The target is a DUF192 domain-containing protein from Betaproteobacteria.

Target sequence: MTSKANTIIHDSTGQALVTKLRHADSYFTRLRGLIGSPPLALQEGILISPCKQVHTHFMKYSIDVVFLDKHLTVINKIEAMPPWRVSSYVAVARYVLELPAYTAQDLEPADQLRLETR

Starting antibody Fv, numbered sequentially along each chain: VH: QVQLQQSGAEVKKPGESLKISCKGSGYNFDFVLIGWVRQMPGKGLEWMGIILLSNGKTRYSPSFQGQVTISADKSISTAYMQWSSLKASDTAMYYCARVGLKPTDEGYLEMTGAFDIWGQGTMVTVSS VL: DIQMTQSPSTLSASVGDRVTITCRASQSIGDRLAWYQQKPGKAPKLLIYQATSLQSGVPSRFSGSESGTEFTLTISSLQPDDFATYYCQQTGPTHSTFGQGTKLEIK

Modelled complex:
């Protein structure tokens, strides 16, 4: 267990969006995603990389989905994506951040995020 | 063009094992749900279960839970159905089919739940 | 389990007739219903999804409707190509069931 970043900060507000970040950056962890997991708690999130498209098949709750470019700039978002859906393909995305439903309300396209270890 | 190609007809004896295949082409099948449907001779359609090709997660009809195994090999876009010990009552046509998706105004596709692309079917005959 | 009951089991009709096939769900399923056509020796073909939406490439003489737990497939003017067996399906995401089928025969 090395010191991967555990915090995502919204630059313009300085607000910690996530303080308990999971990384899905291996083949197996990307395939599994959130399937079979309990709902993300407040302050939790999963950063999937590389990723340009996600699905919610077999999930039992809605999530917020944030598409990010290689610099962690917000491209767009889907709020409260229901189970059994497939997102649009976002060609310029390099990451997808999955969050509890309605936690991405204040994020807008072109907003900057950053990763930190705290 | 999107296609599902099934393996050829099988003639088997009771007690034998069998694995039949359903290969997708012409589309990215990573997010595709594939369903299996049985049709006994002269009978109607029976929903058996679904599989997500990307990770192999399944759901079975209660009537088929424990009777068959549905599996996948994502690397070749292929779903499988497998019996460990065939019975004469397993004689039927077996179809695979893709669950359809439609766009929404919300930035995602929703499942229609309907099967919009069907394989040609695999006839399985189990007799002495 | 949701039971889907089709009626009639067999229907005799002539070219040009208006034909109605009914499917009843044992409980509320919203619009989660599909209609299929199947000819002997062939895979089923999707006609209608989400109760009323016509699948691409299906002739407009086919239509679907819903009222509560009753669903109807209508063929407005029967063509020779329409003699087949028709199935409804409740289209749940994790479990689904088909009706028993309606055979549409030439009178």
């Amino acid at each position: 267990m090395t010191s991967k970043a555990n915090t995502i900060i919204h630059d313009s507000t300085g607000q910690a969006l996530v303080t308990k970040l999971r990384h899905a950056d291996s083949y197996f962890t990307r395939l599994r995603g959130l399937i079979g997991s309990p709902p993300l708690a407040l302050q939790e999130g999963i950063l999937i990389s590389p990723c340009k498209q996600v699905h919610t098949h077999f999930m039992k709750y809605s999530i917020d989905v944030v598409f990010l470019d290689k610099h962690l700039t917000v491209i767009n978002k889907i709020e409260a994506m229901p189970p059994w859906r497939v997102s649009s393909y976002v060609a310029v995305a390099r990451y997808v951040l999955e969050l509890p439903a309605y936690t991405a309300q204040d994020l807008e396209p072109a907003d900057q995020l950053r990763l930190e270890t705290r | 063009q999107v296609q599902l190609q099934q393996s050829g007809a099988e003639v088997k004896k009771p007690g034998e094992s069998l694995k039949i295949s359903c290969k997708g082409s012409g589309y990215n099948f990573d997010f595709v749900l594939i369903g299996w449907v049985r049709q006994m001779p002269g009978k109607g359609l029976e929903w058996m279960g679904i599989i997500l090709l990307s990770n192999g997660k399944t759901r079975y009809s209660p009537s088929f839970q424990g009777q068959v195994t549905i599996s996948a090999d994502k690397s070749i876009s292929t779903a499988y159905m497998q019996w460990s010990s065939l019975k004469a009552s397993d004689t039927a046509m077996y179809y695979c089919a893709r669950v359809g998706l439609k766009p929404t105004d919300e930035g995602y596709l929703e499942m229609t739940g309907a099967f919009d692309i069907w394989g040609q079917g695999t006839m399985v005959t189990v007799s002495s | 389990d949701i039971q889907m009951t089709q009626s009639p089991s067999t229907l005799s009709a002539s070219v040009g007739d208006r034909v109605t096939i009914t499917c009843r769900a044992s409980q509320s399923i919203g619009d989660r219903l599909a209609w299929y056509q199947q000819k002997p020796g062939k895979a089923p073909k999707l006609l209608i999804y989400q109760a009323t939406s016509l699948q691409s490439g299906v002739p407009s003489r086919f239509s679907g409707s819903e009222s509560g737990t009753e669903f109807t497939l209508t063929i407005s003017s029967l063509q020779p190509d329409d003699f087949a067996t028709y199935y409804c399906q409740q289209t749940g995401p994790t479990h689904s069931t088909f009706g028993q089928g309606t055979k549409l025969e030439i009178k």

All structures and binding effects here are model predictions, and experiments might show otherwise.

The first design, heavy-chain F31Y/L101F, is classed as neutral for predicted affinity. In CDR-H1, tyrosine does what phenylalanine did, resting against target Q53, H55 and V86 while its backbone hydrogen-bonds to H57. In CDR-H3, position 101 loses its contact with target V86, while heavy-chain M111 gains a backbone hydrogen bond with target W84. These changes may offset each other, or each may matter little. The starting sequence remains the working design.

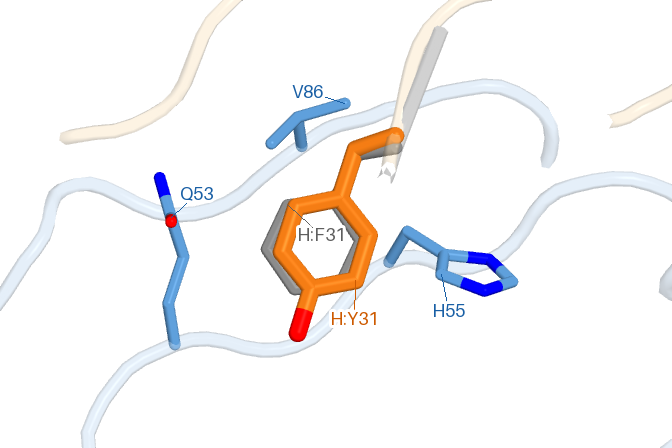
Heavy-chain F31Y, with the old side chain in gray, the new one in orange, and target Q53, H55 and V86 in blue. Only one of the repeated predictions is pictured each time, with dashes for its possible hydrogen bonds; some don't hold up in repeat predictions, and the text doesn't count them.

If the working design takes heavy-chain F31K, it is predicted to bind less strongly. The complex cannot be placed with confidence, so the lysine's contacts are unknown. A flexible, charged chain is probably a poor replacement for the flat ring that either phenylalanine or tyrosine lays against target Q53, H55 and V86.

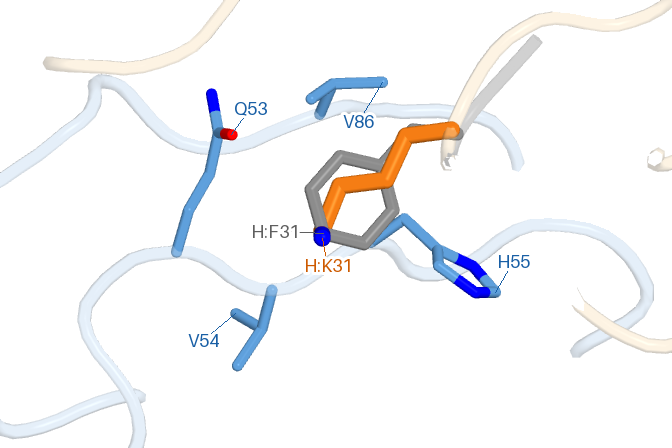
Heavy-chain F31K beside target Q53, V54, H55 and V86.

The heavy-chain G113F variant is a better predicted binder than the working design. This CDR-H3 glycine makes no lasting target contact, whereas phenylalanine reaches target W84. Heavy-chain M111 also gains its backbone hydrogen bond with W84, and heavy-chain L101 leaves target V86. Similar shifts accompany the first design without benefit, so the likelier cause is the new ring against the broad face of tryptophan. G113F is carried forward.

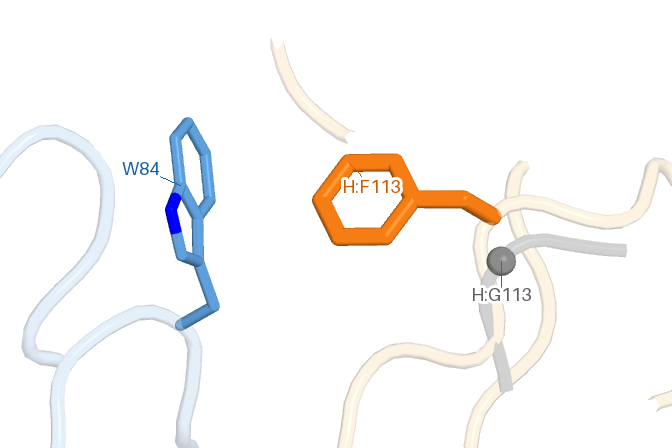
Heavy-chain G113F beside target W84.

Once heavy-chain M111Y is in the sequence, predicted affinity is far lower. In CDR-H3, methionine lies against target H57 and W84 and pairs its backbone with that of W84. No reliable structure emerges for the variant, but a bulky, rigid ring plausibly cannot fit where methionine bends into place.

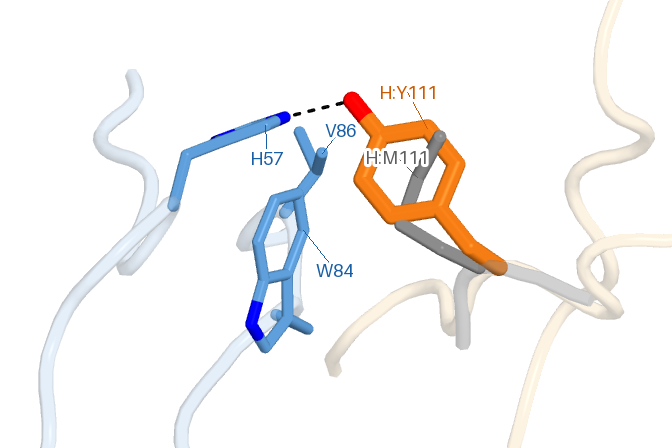
Heavy-chain M111Y with target H57, W84 and V86.

Modelled with the target, the heavy-chain Y108N design appears to be a weaker binder. This CDR-H3 tyrosine spreads across target I78, M81, P82 and R85. Asparagine trades that coverage for a hydrogen bond to R85, and heavy-chain framework residue K74 picks up a contact with target Y27. The largely nonpolar patch seems to reward a broad side chain more than a small polar one.

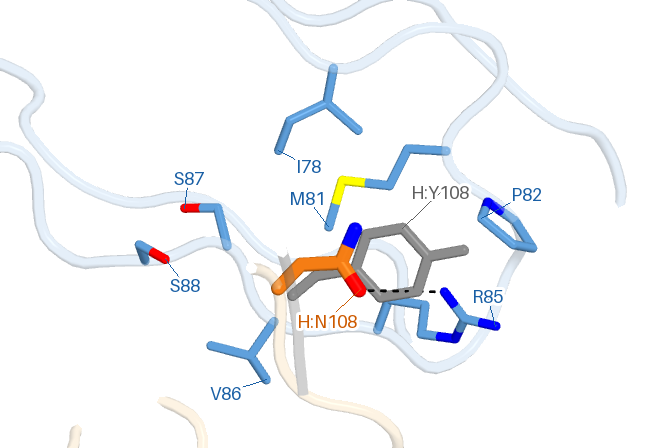
Heavy-chain Y108N among target residues including I78, M81, P82 and R85.

The heavy-chain S54N/F113N design shows reduced predicted binding. Position 54, in CDR-H2, only grazes target L31 and H55 with either residue. At 113, asparagine gives up the contact with target W84. Heavy-chain M111 also loses its backbone bond to W84, and heavy-chain L101 returns to target V86. This reverses the changes seen with G113F, making F113N the likelier cause, although the two substitutions are not tested separately.

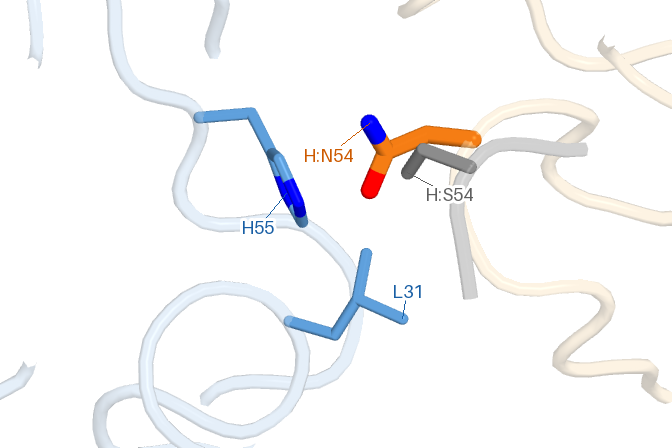
Heavy-chain S54N near target L31 and H55.

Heavy-chain L109P is classed as sharply reducing predicted affinity. This CDR-H3 leucine makes a backbone-to-backbone hydrogen bond with V86, on a target strand. The variant's binding geometry is uncertain, but proline lacks an amide hydrogen and restricts the backbone, either of which could disrupt that pairing.

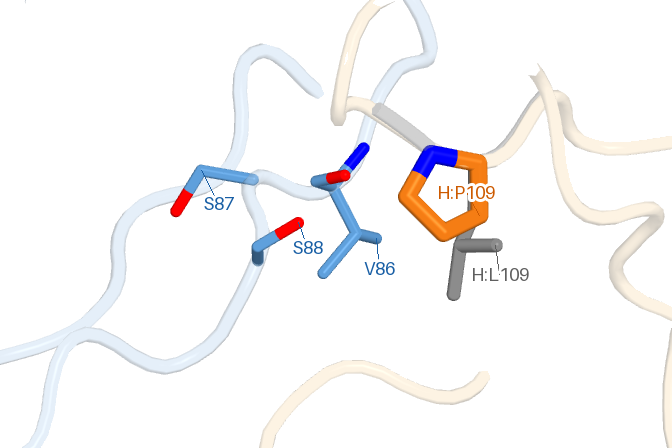
Heavy-chain L109P alongside target V86, S87 and S88.

If the working design takes heavy-chain L52T/E110Y, it is expected to bind far less strongly. Before the substitutions, L52 in CDR-H2 sits against target H57 and F58, and E110 in CDR-H3 lies along target R85. Threonine offers less nonpolar surface, and tyrosine removes a negative charge beside an arginine. Either could hurt, and there is no trustworthy model of the variant to help tell them apart.

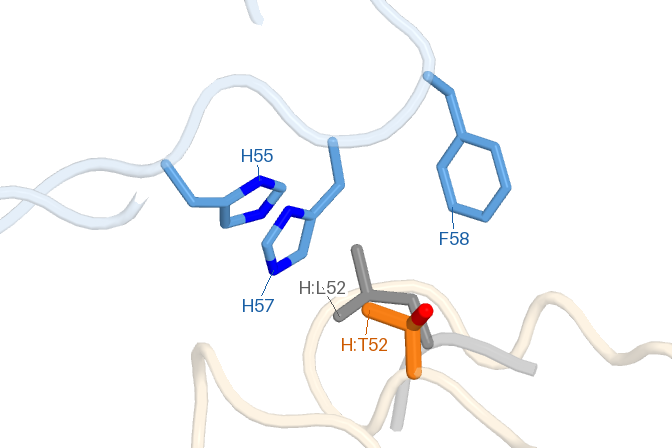
Heavy-chain L52T with target H55, H57 and F58.

The heavy-chain S54A variant is about as good a predicted binder as the working design. Serine brushes target L31 and H55, while alanine brushes only L31. The hydroxyl evidently contributes little at this edge of the interface, and the substitution is not kept.

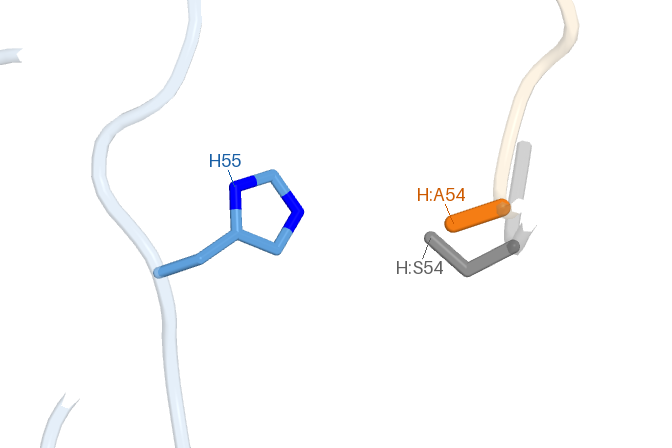
Heavy-chain S54A near target H55.

With heavy-chain F113I in the sequence, computed affinity is far lower. Phenylalanine rests on target W84, while the isoleucine design yields no dependable arrangement to inspect. Hydrophobicity alone appears insufficient here. Isoleucine lacks a flat ring, and its branching close to the backbone may also disturb the loop.

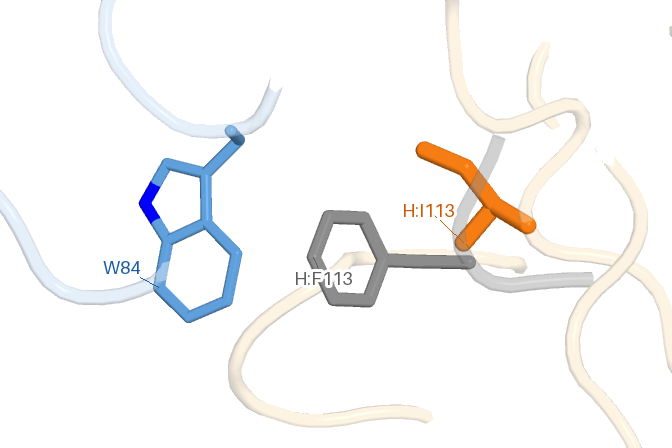
Heavy-chain F113I beside target W84.

Modelled in the complex, heavy-chain L33I/L109I seems little different as a binder. Position 33, in CDR-H1, keeps target H57 and W84 but loses F58. Position 109 retains its backbone bond with target V86, and heavy-chain E110 gains a salt bridge with target R85. These conservative substitutions are tolerated together, perhaps through compensation, and the working design stays as it is.

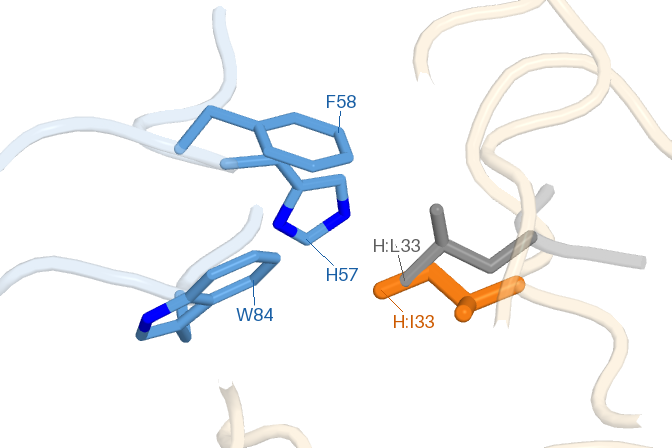
Heavy-chain L33I with target H57, F58 and W84.

The heavy-chain L109Y design shows greatly improved predicted binding. Tyrosine makes the same backbone hydrogen bond with target V86 as leucine, so the contacts do not explain the gain. It may steady the loop in its bound shape. Strand preference alone is a doubtful explanation, since isoleucine also favors strands and brings no gain alongside L33I. L109Y joins G113F in the working design.

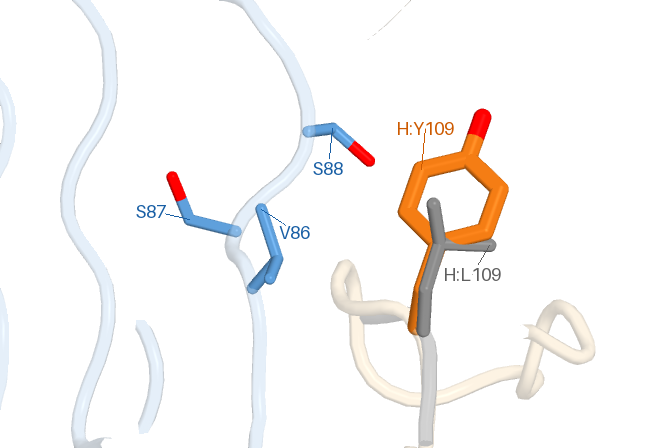
Heavy-chain L109Y alongside target V86, S87 and S88.

For heavy-chain F29Q/L52K, the prediction is a large loss of affinity. Position 29, in CDR-H1, has no stable target contact before or after. At 52, lysine keeps target F58 but leaves H57, instead touching and hydrogen-bonding to H55. Heavy-chain F31 also loses a contact with target V54, and heavy-chain L33 loses target F58. A charge among these aromatic residues may cost more than a hydrogen bond repays, though F29Q could also remove internal support from CDR-H1.

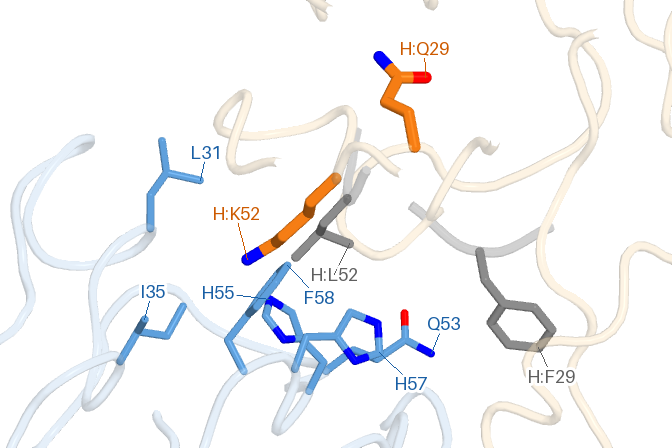
Heavy-chain F29Q/L52K with target residues including H55, H57 and F58.

If heavy-chain E106L and light-chain R32K are made together, the design is predicted to bind more strongly. Heavy-chain position 106, in CDR-H3, only skims target I78 with either residue, and light-chain position 32, in CDR-L1, makes no persistent target contact in either form. Leucine may suit the nonpolar I78 better than glutamate does, but the contacts leave the gain unexplained, and neither substitution can be credited alone. Both are carried forward.

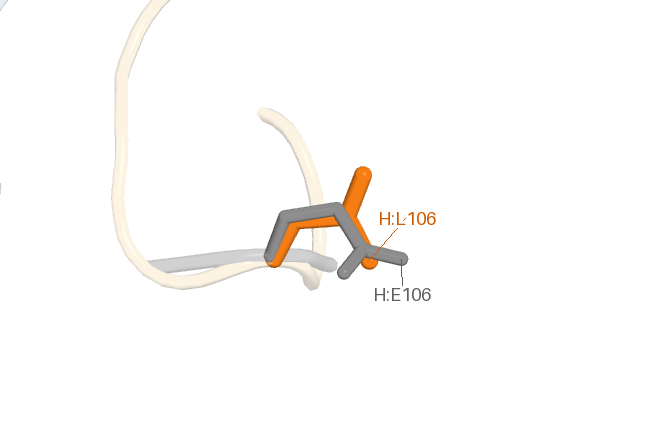
Heavy-chain E106L, with no target residue near enough to be drawn.

The heavy-chain K57S variant is predicted to bind about as well as the working design. This CDR-H2 lysine leans on target I35 and F58, while serine reaches only F58. The I35 contact and the positive charge therefore seem dispensable, but with nothing gained, lysine stays.

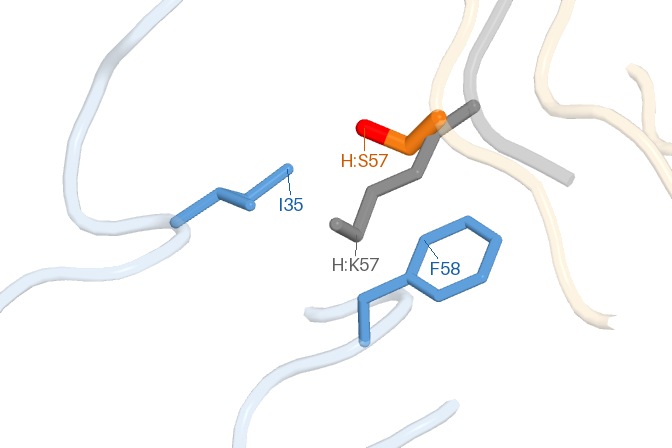
Heavy-chain K57S beside target I35 and F58.

Once heavy-chain S54D is in place, predicted affinity is essentially unchanged. Aspartate replaces serine's glancing contacts with a hydrogen bond to target H55, while heavy-chain R59 comes close to the similarly charged target K60. That repulsion, or the cost of stripping water from aspartate, may cancel the new bond. Serine is retained.

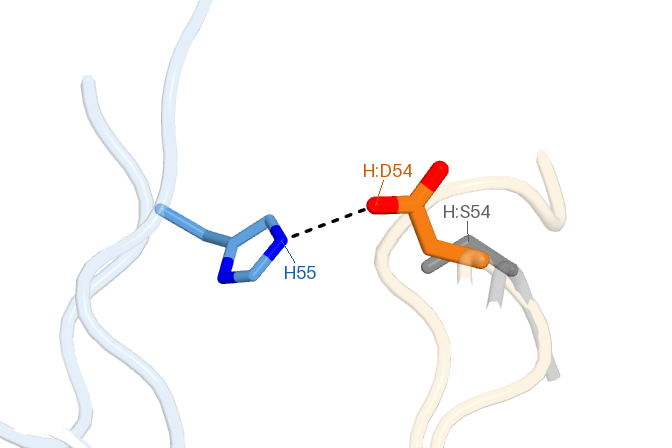
Heavy-chain S54D near target H55.

The best design overall carries heavy-chain E106L/L109Y/G113F and light-chain R32K. It is predicted to bind far better than the starting antibody, and its interface is modelled with confidence.

Final sequence: VH: QVQLQQSGAEVKKPGESLKISCKGSGYNFDFVLIGWVRQMPGKGLEWMGIILLSNGKTRYSPSFQGQVTISADKSISTAYMQWSSLKASDTAMYYCARVGLKPTDLGYYEMTFAFDIWGQGTMVTVSS VL: DIQMTQSPSTLSASVGDRVTITCRASQSIGDKLAWYQQKPGKAPKLLIYQATSLQSGVPSRFSGSESGTEFTLTISSLQPDDFATYYCQQTGPTHSTFGQGTKLEIK

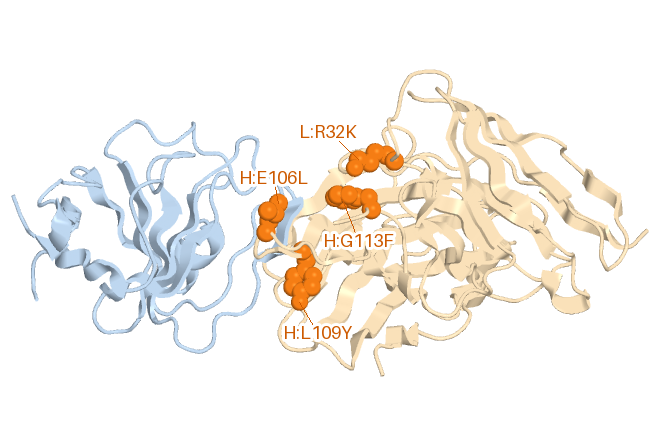
The whole final complex, with the target in pale blue, the binder in pale orange, and side chains that differ from the start as orange spheres.

Against this target, the predictions favor a CDR-H3 that pairs with the target backbone, joining heavy-chain 107, 109 and 111 to target S88, V86 and W84, respectively. On that heavy-chain loop they favor a broad tyrosine at 108 over target I78, M81, P82 and R85, tyrosine at 109, flexible methionine at 111 against target H57 and W84, and phenylalanine at 113 against W84, which light-chain P93 also touches. Heavy-chain E110 stays beside target R85, and heavy-chain L106 and light-chain K32 are favored as a pair.

In the other heavy-chain loops, the predictions favor an aromatic ring at 31 for target Q53, H55 and V86, and are consistent with aliphatic residues at 33 and 52 around target H57 and F58. Heavy-chain 54 and 57 tolerate some change without benefit.

The heavy-chain substitutions to avoid are proline at 109, tyrosine at 111, isoleucine at 113, lysine at 31 and asparagine at 108. Asparagine at 113 and polar or charged residues at 52 are also suspect, though seen only in combination. Above all, the predictions favor keeping well-fitted nonpolar and aromatic contacts over trading them for a side-chain hydrogen bond.